The target is the S1 RNA-binding domain-containing protein from Bhargavaea beijingensis.

Target sequence: MLSPAQEEEKKRLAEERKRQPKERKRSAKKLADLKPGTRVKGKVRRLQPYGAFVDVGAEKDGLVHISKMAPVRVNDPGEIVQPGDTVAVWIESVDPSASKITLTMIGPEENEKSGSRRG

Starting minibinder: GPPPPAARRRGYTEEELEQYRAYYEMARREYERQPGPDAEFMLETNYETYLEALEAVRARLARRAQ

All structures and effects on binding described here were computed, and none was measured in a laboratory.

## Round 1

The predicted outcome for A6->G + R8->K, compared with the starting design as the first reference, was a wash. Both mutations lay in the binder's N-terminal loop, one removing a methyl group and the other keeping a positive charge. Neither sequence could be placed on the target with confidence, so there were no reliable contacts to compare.

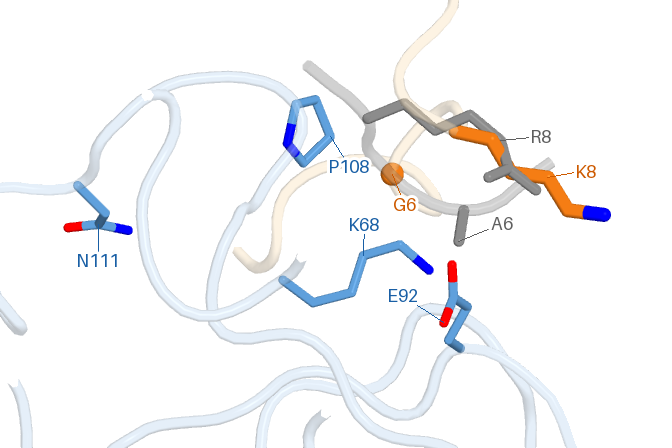
R8->K and A6->G near target K68, E92, P108 and N111, with old side chains in gray, new ones in orange and target residues in blue. In every panel, a dashed line is a polar contact in that particular model; only those that persist from model to model count as bonds in the text.

## Round 2

The Q19->R + E30->R variant was expected to bind more weakly than the reference. The pair made the binder's first helix more positive, but the binding mode remained uncertain, leaving no structural explanation for the loss.

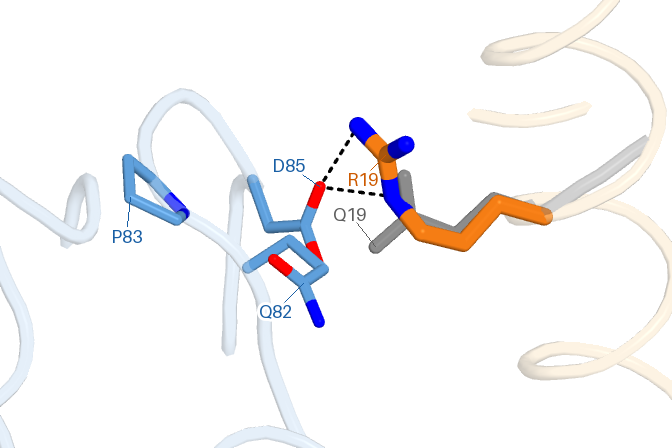
Q19->R with target Q82, P83 and D85, the old binder laid onto the new pose.

## Round 3

With A7->L + R10->Q, predicted affinity was maintained. Adding a hydrophobic side chain to the N-terminal loop and removing a charge still gave no convincing placement, and the starting design remained the reference.

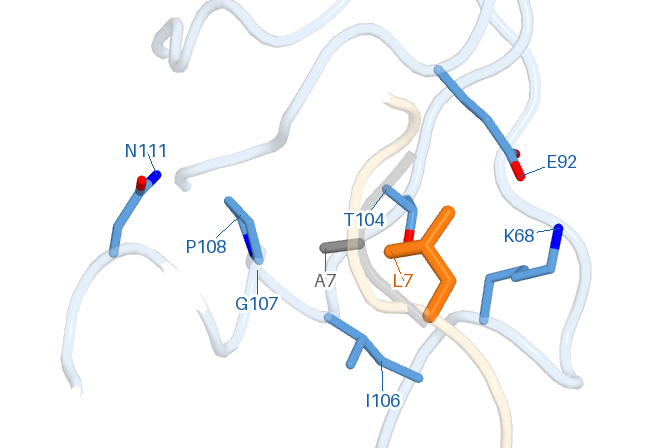
A7->L with target K68, E92, T104 and I106.

## Round 4

The computed affinity of Y23->L + D38->E exceeded that of the reference. A well-defined complex appeared, with binder L23 in the first helix resting against target P49 and Y50, and binder E38 in the second helix forming a salt bridge with target R46.

Leucine offers a compact nonpolar surface to those loop rings, and glutamate reaches one methylene farther than aspartate. Either could have helped settle the binder, but their contributions could not be separated. Both were carried forward.

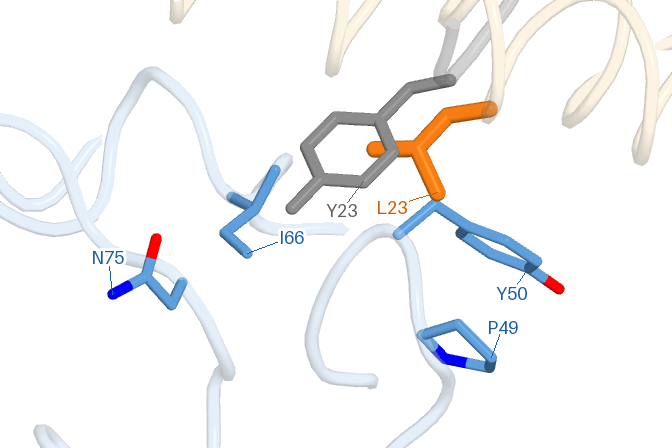
Y23->L with target P49, Y50, I66 and N75.

## Round 5

Given Y20->R + L23->F, the model expected greatly diminished binding. In the reference, binder Y20 lay against target H65 and S67, while L23, a helical turn away, met target P49 and Y50. The variant no longer docked convincingly. A flexible cation may have been a poor substitute for the tyrosine ring, or phenylalanine too bulky for the leucine site.

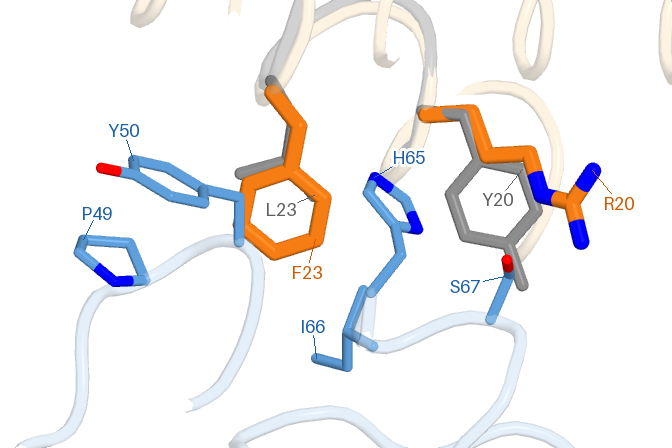
L23->F and Y20->R laid onto the earlier pose, with target P49, Y50, H65, I66 and S67.

## Round 6

Against the reference, R9->M + L23->V came out as a large predicted loss, and the binder's placement became uncertain. Loop residue R9 had no persistent partner on the target, so suspicion fell on binder position 23. Valine is shorter than leucine and may not have reached target P49 and Y50, although this pair alone could not establish that.

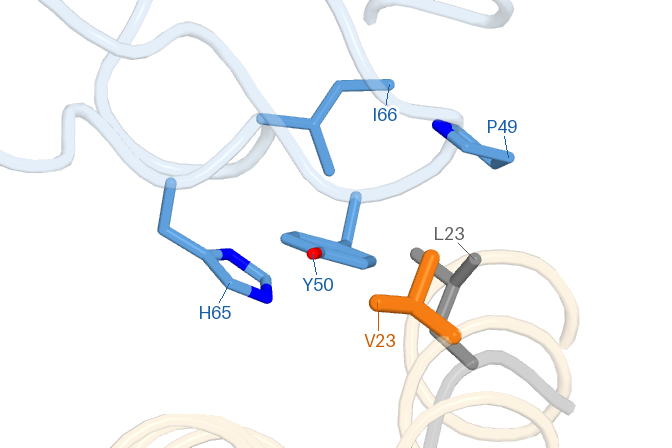
L23->V laid onto the earlier pose, with target P49, Y50, H65 and I66.

## Round 7

The M42->A variant was predicted to bind far more strongly than the reference. In the binder's second helix, methionine had touched target Y50 and F53, whereas alanine touched only Y50. Giving up a contact can pay when a long side chain crowds an interface, and the methyl group probably let the helix seat more comfortably against this aromatic surface. This variant became the reference.

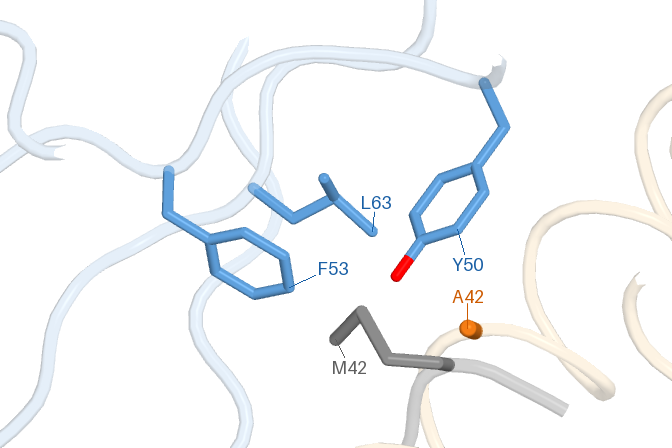
M42->A with target Y50, F53 and L63.

## Round 8

For R9->G + F41->M, computed affinity worsened sharply. Binder R9 now lay against target S67 in the reference, and F41 in the second helix covered target L63 and K100. The variant had no dependable binding mode. Losing a rigid ring against leucine and the aliphatic stem of lysine was one plausible cause, and a more flexible loop stripped of its arginine was another.

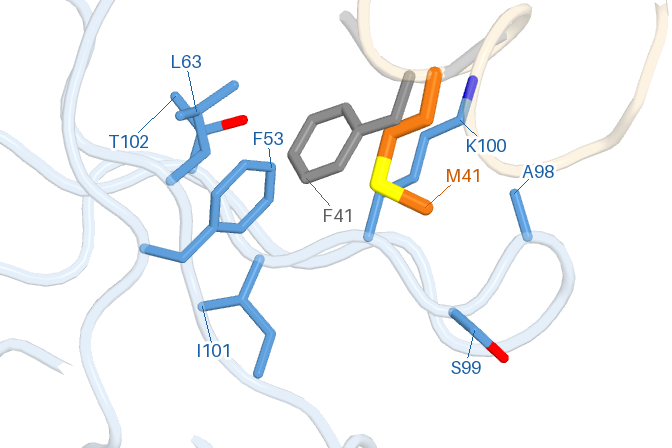
F41->M laid onto the earlier pose, with target F53, L63, K100 and T102.

## Round 9

The modelled affinity of E16->Y trailed that of the reference by a wide margin. Binder E16, in the first helix, had leaned on target R73 and hydrogen-bonded to its backbone. Tyrosine kept the packing but lost that bond, the binder shifted, and its Y20 came away from target S67. The glutamate seemed to help position the helix in a way that the ring could not.

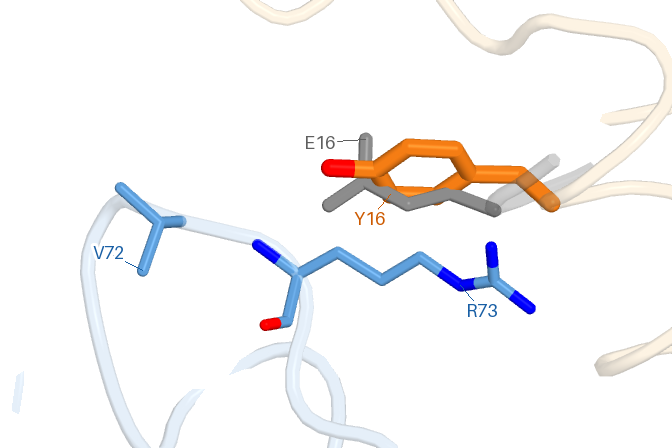
E16->Y with target V72 and R73.

## Round 10

Given R10->Y + E38->L, the model expected much weaker binding and could no longer settle on a complex. Binder R10 had made no lasting contact, but E38 had paired with target R46 and lain against target F53. Leucine could offer nonpolar packing but no counter-charge, making the lost salt bridge the likelier cause.

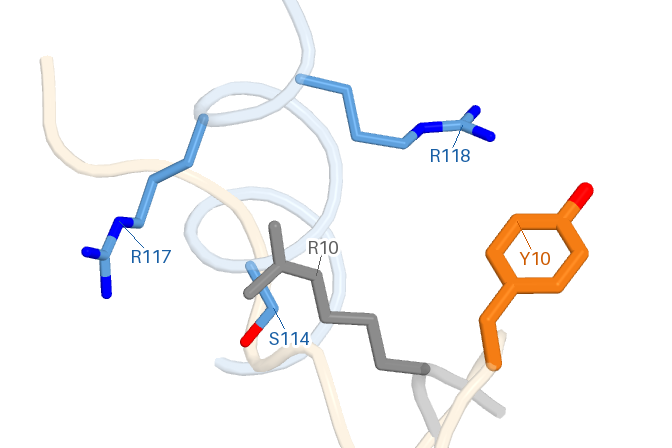
R10->Y laid onto the earlier pose, with target S114, R117 and R118.

## Round 11

The predicted result of A7->R + T49->R was a draw with the reference. Binder A7 had only grazed target I106, and arginine there found no regular partner. In the second helix, R49 kept threonine's contact with target H65 and gained a salt bridge to target E92, but also pressed against the positively charged target K68. Attraction and repulsion may have cancelled, and the pair was not kept.

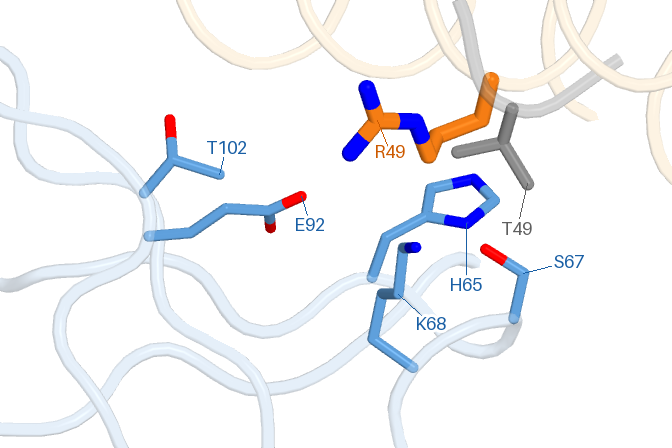
T49->R with target H65, S67, K68, E92 and T102.

## Round 12

The Y20->T variant was expected to bind less well than the reference. The binder's tyrosine had covered target H65 and S67, while the short threonine merely brushed H65. Binder R9 picked up a hydrogen bond to the backbone of target S67 and contacts with target K68 and I106, but these loop interactions apparently did not make up for the missing ring.

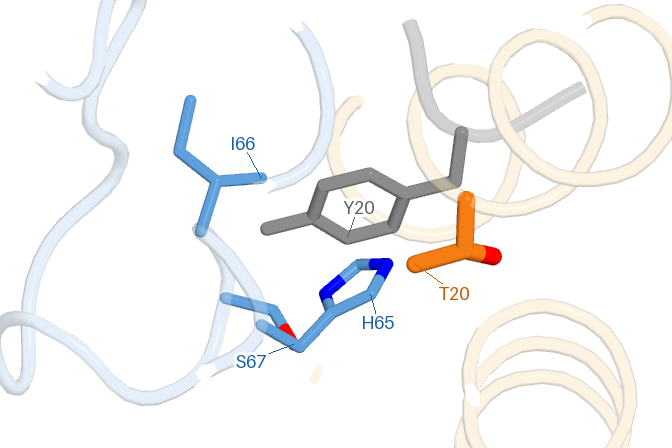
Y20->T with target H65, I66 and S67.

## Round 13

With L23->V alone, predicted affinity fell steeply. Where binder L23 had met target P49 and Y50, valine left the whole complex poorly defined. This mutation was therefore damaging by itself, supporting the suspicion from round 6. Hydrophobicity evidently was not enough, and leucine's longer reach or greater helix propensity probably mattered.

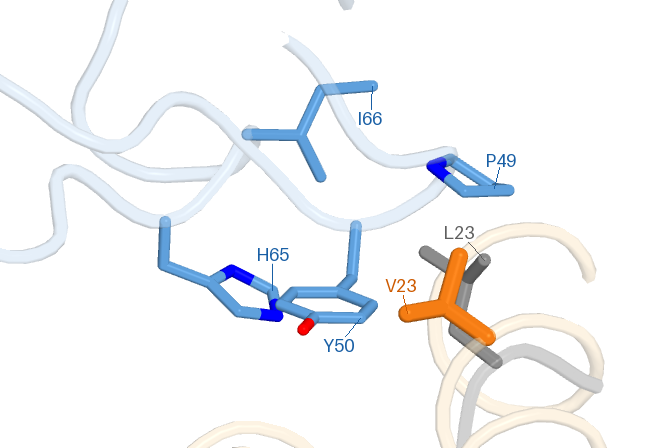
L23->V laid onto the earlier pose, with target P49, Y50, H65 and I66.

## Round 14

The computed affinity of R9->N + T45->V surpassed that of the reference. Binder N9 gave up arginine's contact with target S67, while V45 in the second helix met target L63 and H65, just as threonine had. The binder shifted, and its F41 gained a contact with target T102.

Valine resembles threonine with a methyl in place of the hydroxyl, which plausibly suited the neighboring target leucine. The loop mutation could also have contributed, and both entered the new reference.

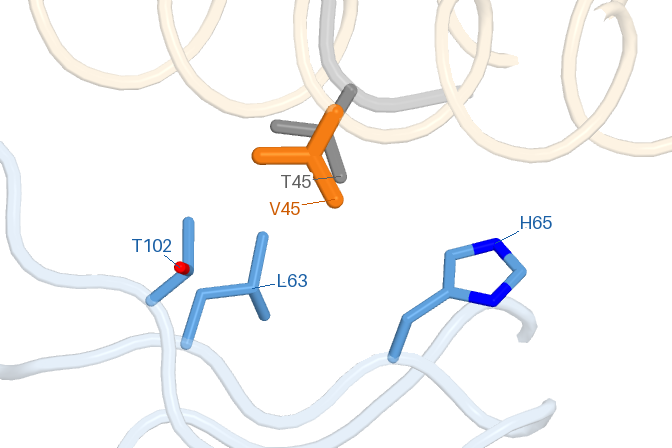
T45->V with target L63, H65 and T102.

## Round 15

Given Q19->F + F41->M, the model expected diminished binding. In the first helix, binder Q19 had hydrogen-bonded to target R73 and the backbone of target V74, and phenylalanine traded those bonds for contact with target I66. Binder M41 kept target L63 and K100 but exchanged T102 for F53. The pose moved, bringing binder E38 near the similarly charged target D61. Lost hydrogen bonds, altered packing and repulsion could each have played a part.

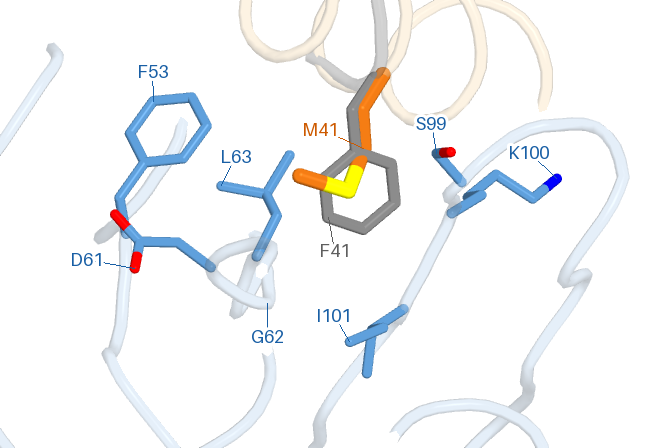
F41->M with target F53, D61, L63 and K100, the old binder laid onto the new pose.

## Round 16

Relative to the reference, Y12->K + E38->W was a heavy predicted loss. The binder's loop residue Y12 had only skimmed target S67, and lysine made no consistent contact. Binder W38 lost both the salt bridge to target R46 and the contact with F53, lying against target D61 in a shifted pose. As in round 10, removing the acid looked the more probable cause, though it was again not the only change.

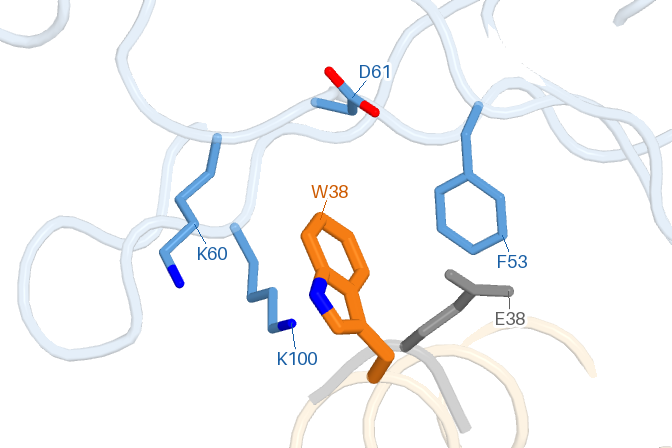
E38->W with target F53, K60, D61 and K100, the old binder laid onto the new pose.

## Round 17

The E16->F + E38->A variant was predicted to bind far more weakly than the reference, and it could not be docked reliably. Binder E16 had rested on target R73, and E38 had engaged target R46 and F53. Each helix thus lost an acid beside a target arginine. The result agreed with earlier losses involving these positions without showing which mattered more.

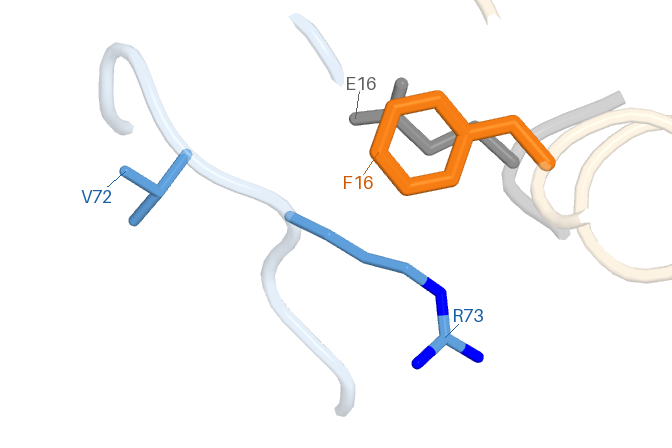
E16->F laid onto the earlier pose, with target V72 and R73.

## Round 18

For F41->M + E52->D, modelled affinity declined. Binder position 52, in the second helix, stayed out of regular contact with either acid. Binder M41 again held target L63 and K100 and swapped T102 for F53 as the pose shifted. This pointed toward a preference for phenylalanine's flat ring, although aspartate might also have weakened the helix.

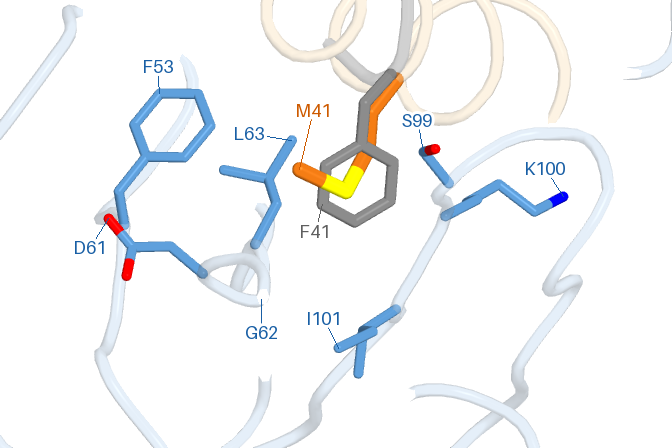
F41->M with target F53, L63 and K100, the old binder laid onto the new pose.

## Round 19

The predicted affinity of E15->D + L23->I fell short of that of the reference. Binder position 15, in the first helix, still touched target R73, but I23 kept only target Y50, losing P49 as the binder moved. Isoleucine branches close to the backbone, like valine, so leucine's shape may have been what mattered. An effect of the shorter acid could not be excluded.

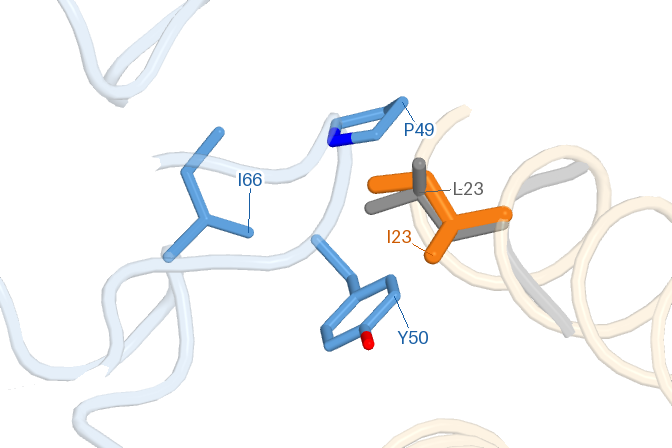
L23->I with target P49, Y50 and I66, the old binder laid onto the new pose.

## The final design

The best design was the one from round 14, carrying R9->N + Y23->L + D38->E + M42->A + T45->V. It had a confidently modelled interface and far better predicted binding than the start.

Final sequence: GPPPPAARNRGYTEEELEQYRALYEMARREYERQPGPEAEFALEVNYETYLEALEAVRARLARRAQ

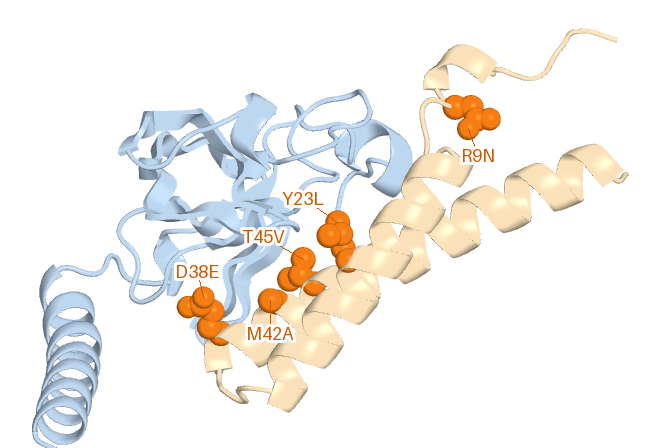
The final complex, with the target in pale blue, the binder in pale orange and side chains that differ from the start as orange spheres.

## What this target wants

Along the binder's first helix, the predictions favored leucine at 23 against target P49 and Y50, and tyrosine at 20 across target H65, I66 and S67. They also favored polar residues toward target R73, with glutamate at 16 and, less certainly, glutamine at 19, which hydrogen-bonded to R73 and the V74 backbone. Binder E15 and M26 added contacts with target R73 and P49, respectively.

Along the second helix, they favored a small alanine at 42 beside target Y50. Paired mutations further suggested glutamate at 38 for target R46, phenylalanine at 41 over target L63, K100 and T102, and valine at 45 against target L63 and H65. Binder E44 formed a salt bridge with target K100, and N46 a hydrogen bond with target H65, but neither was varied.

The predictions argued against beta-branched or aromatic residues at binder position 23, a long side chain at 42, an aromatic at 16, a short residue at 20 and loss of the acid at 38. Extra contacts from the N-terminal loop or from arginine at 49 brought no evident benefit. Overall, the model favored nonpolar side chains of the right size and shape on the two helices, flanked by acids facing the target's basic residues.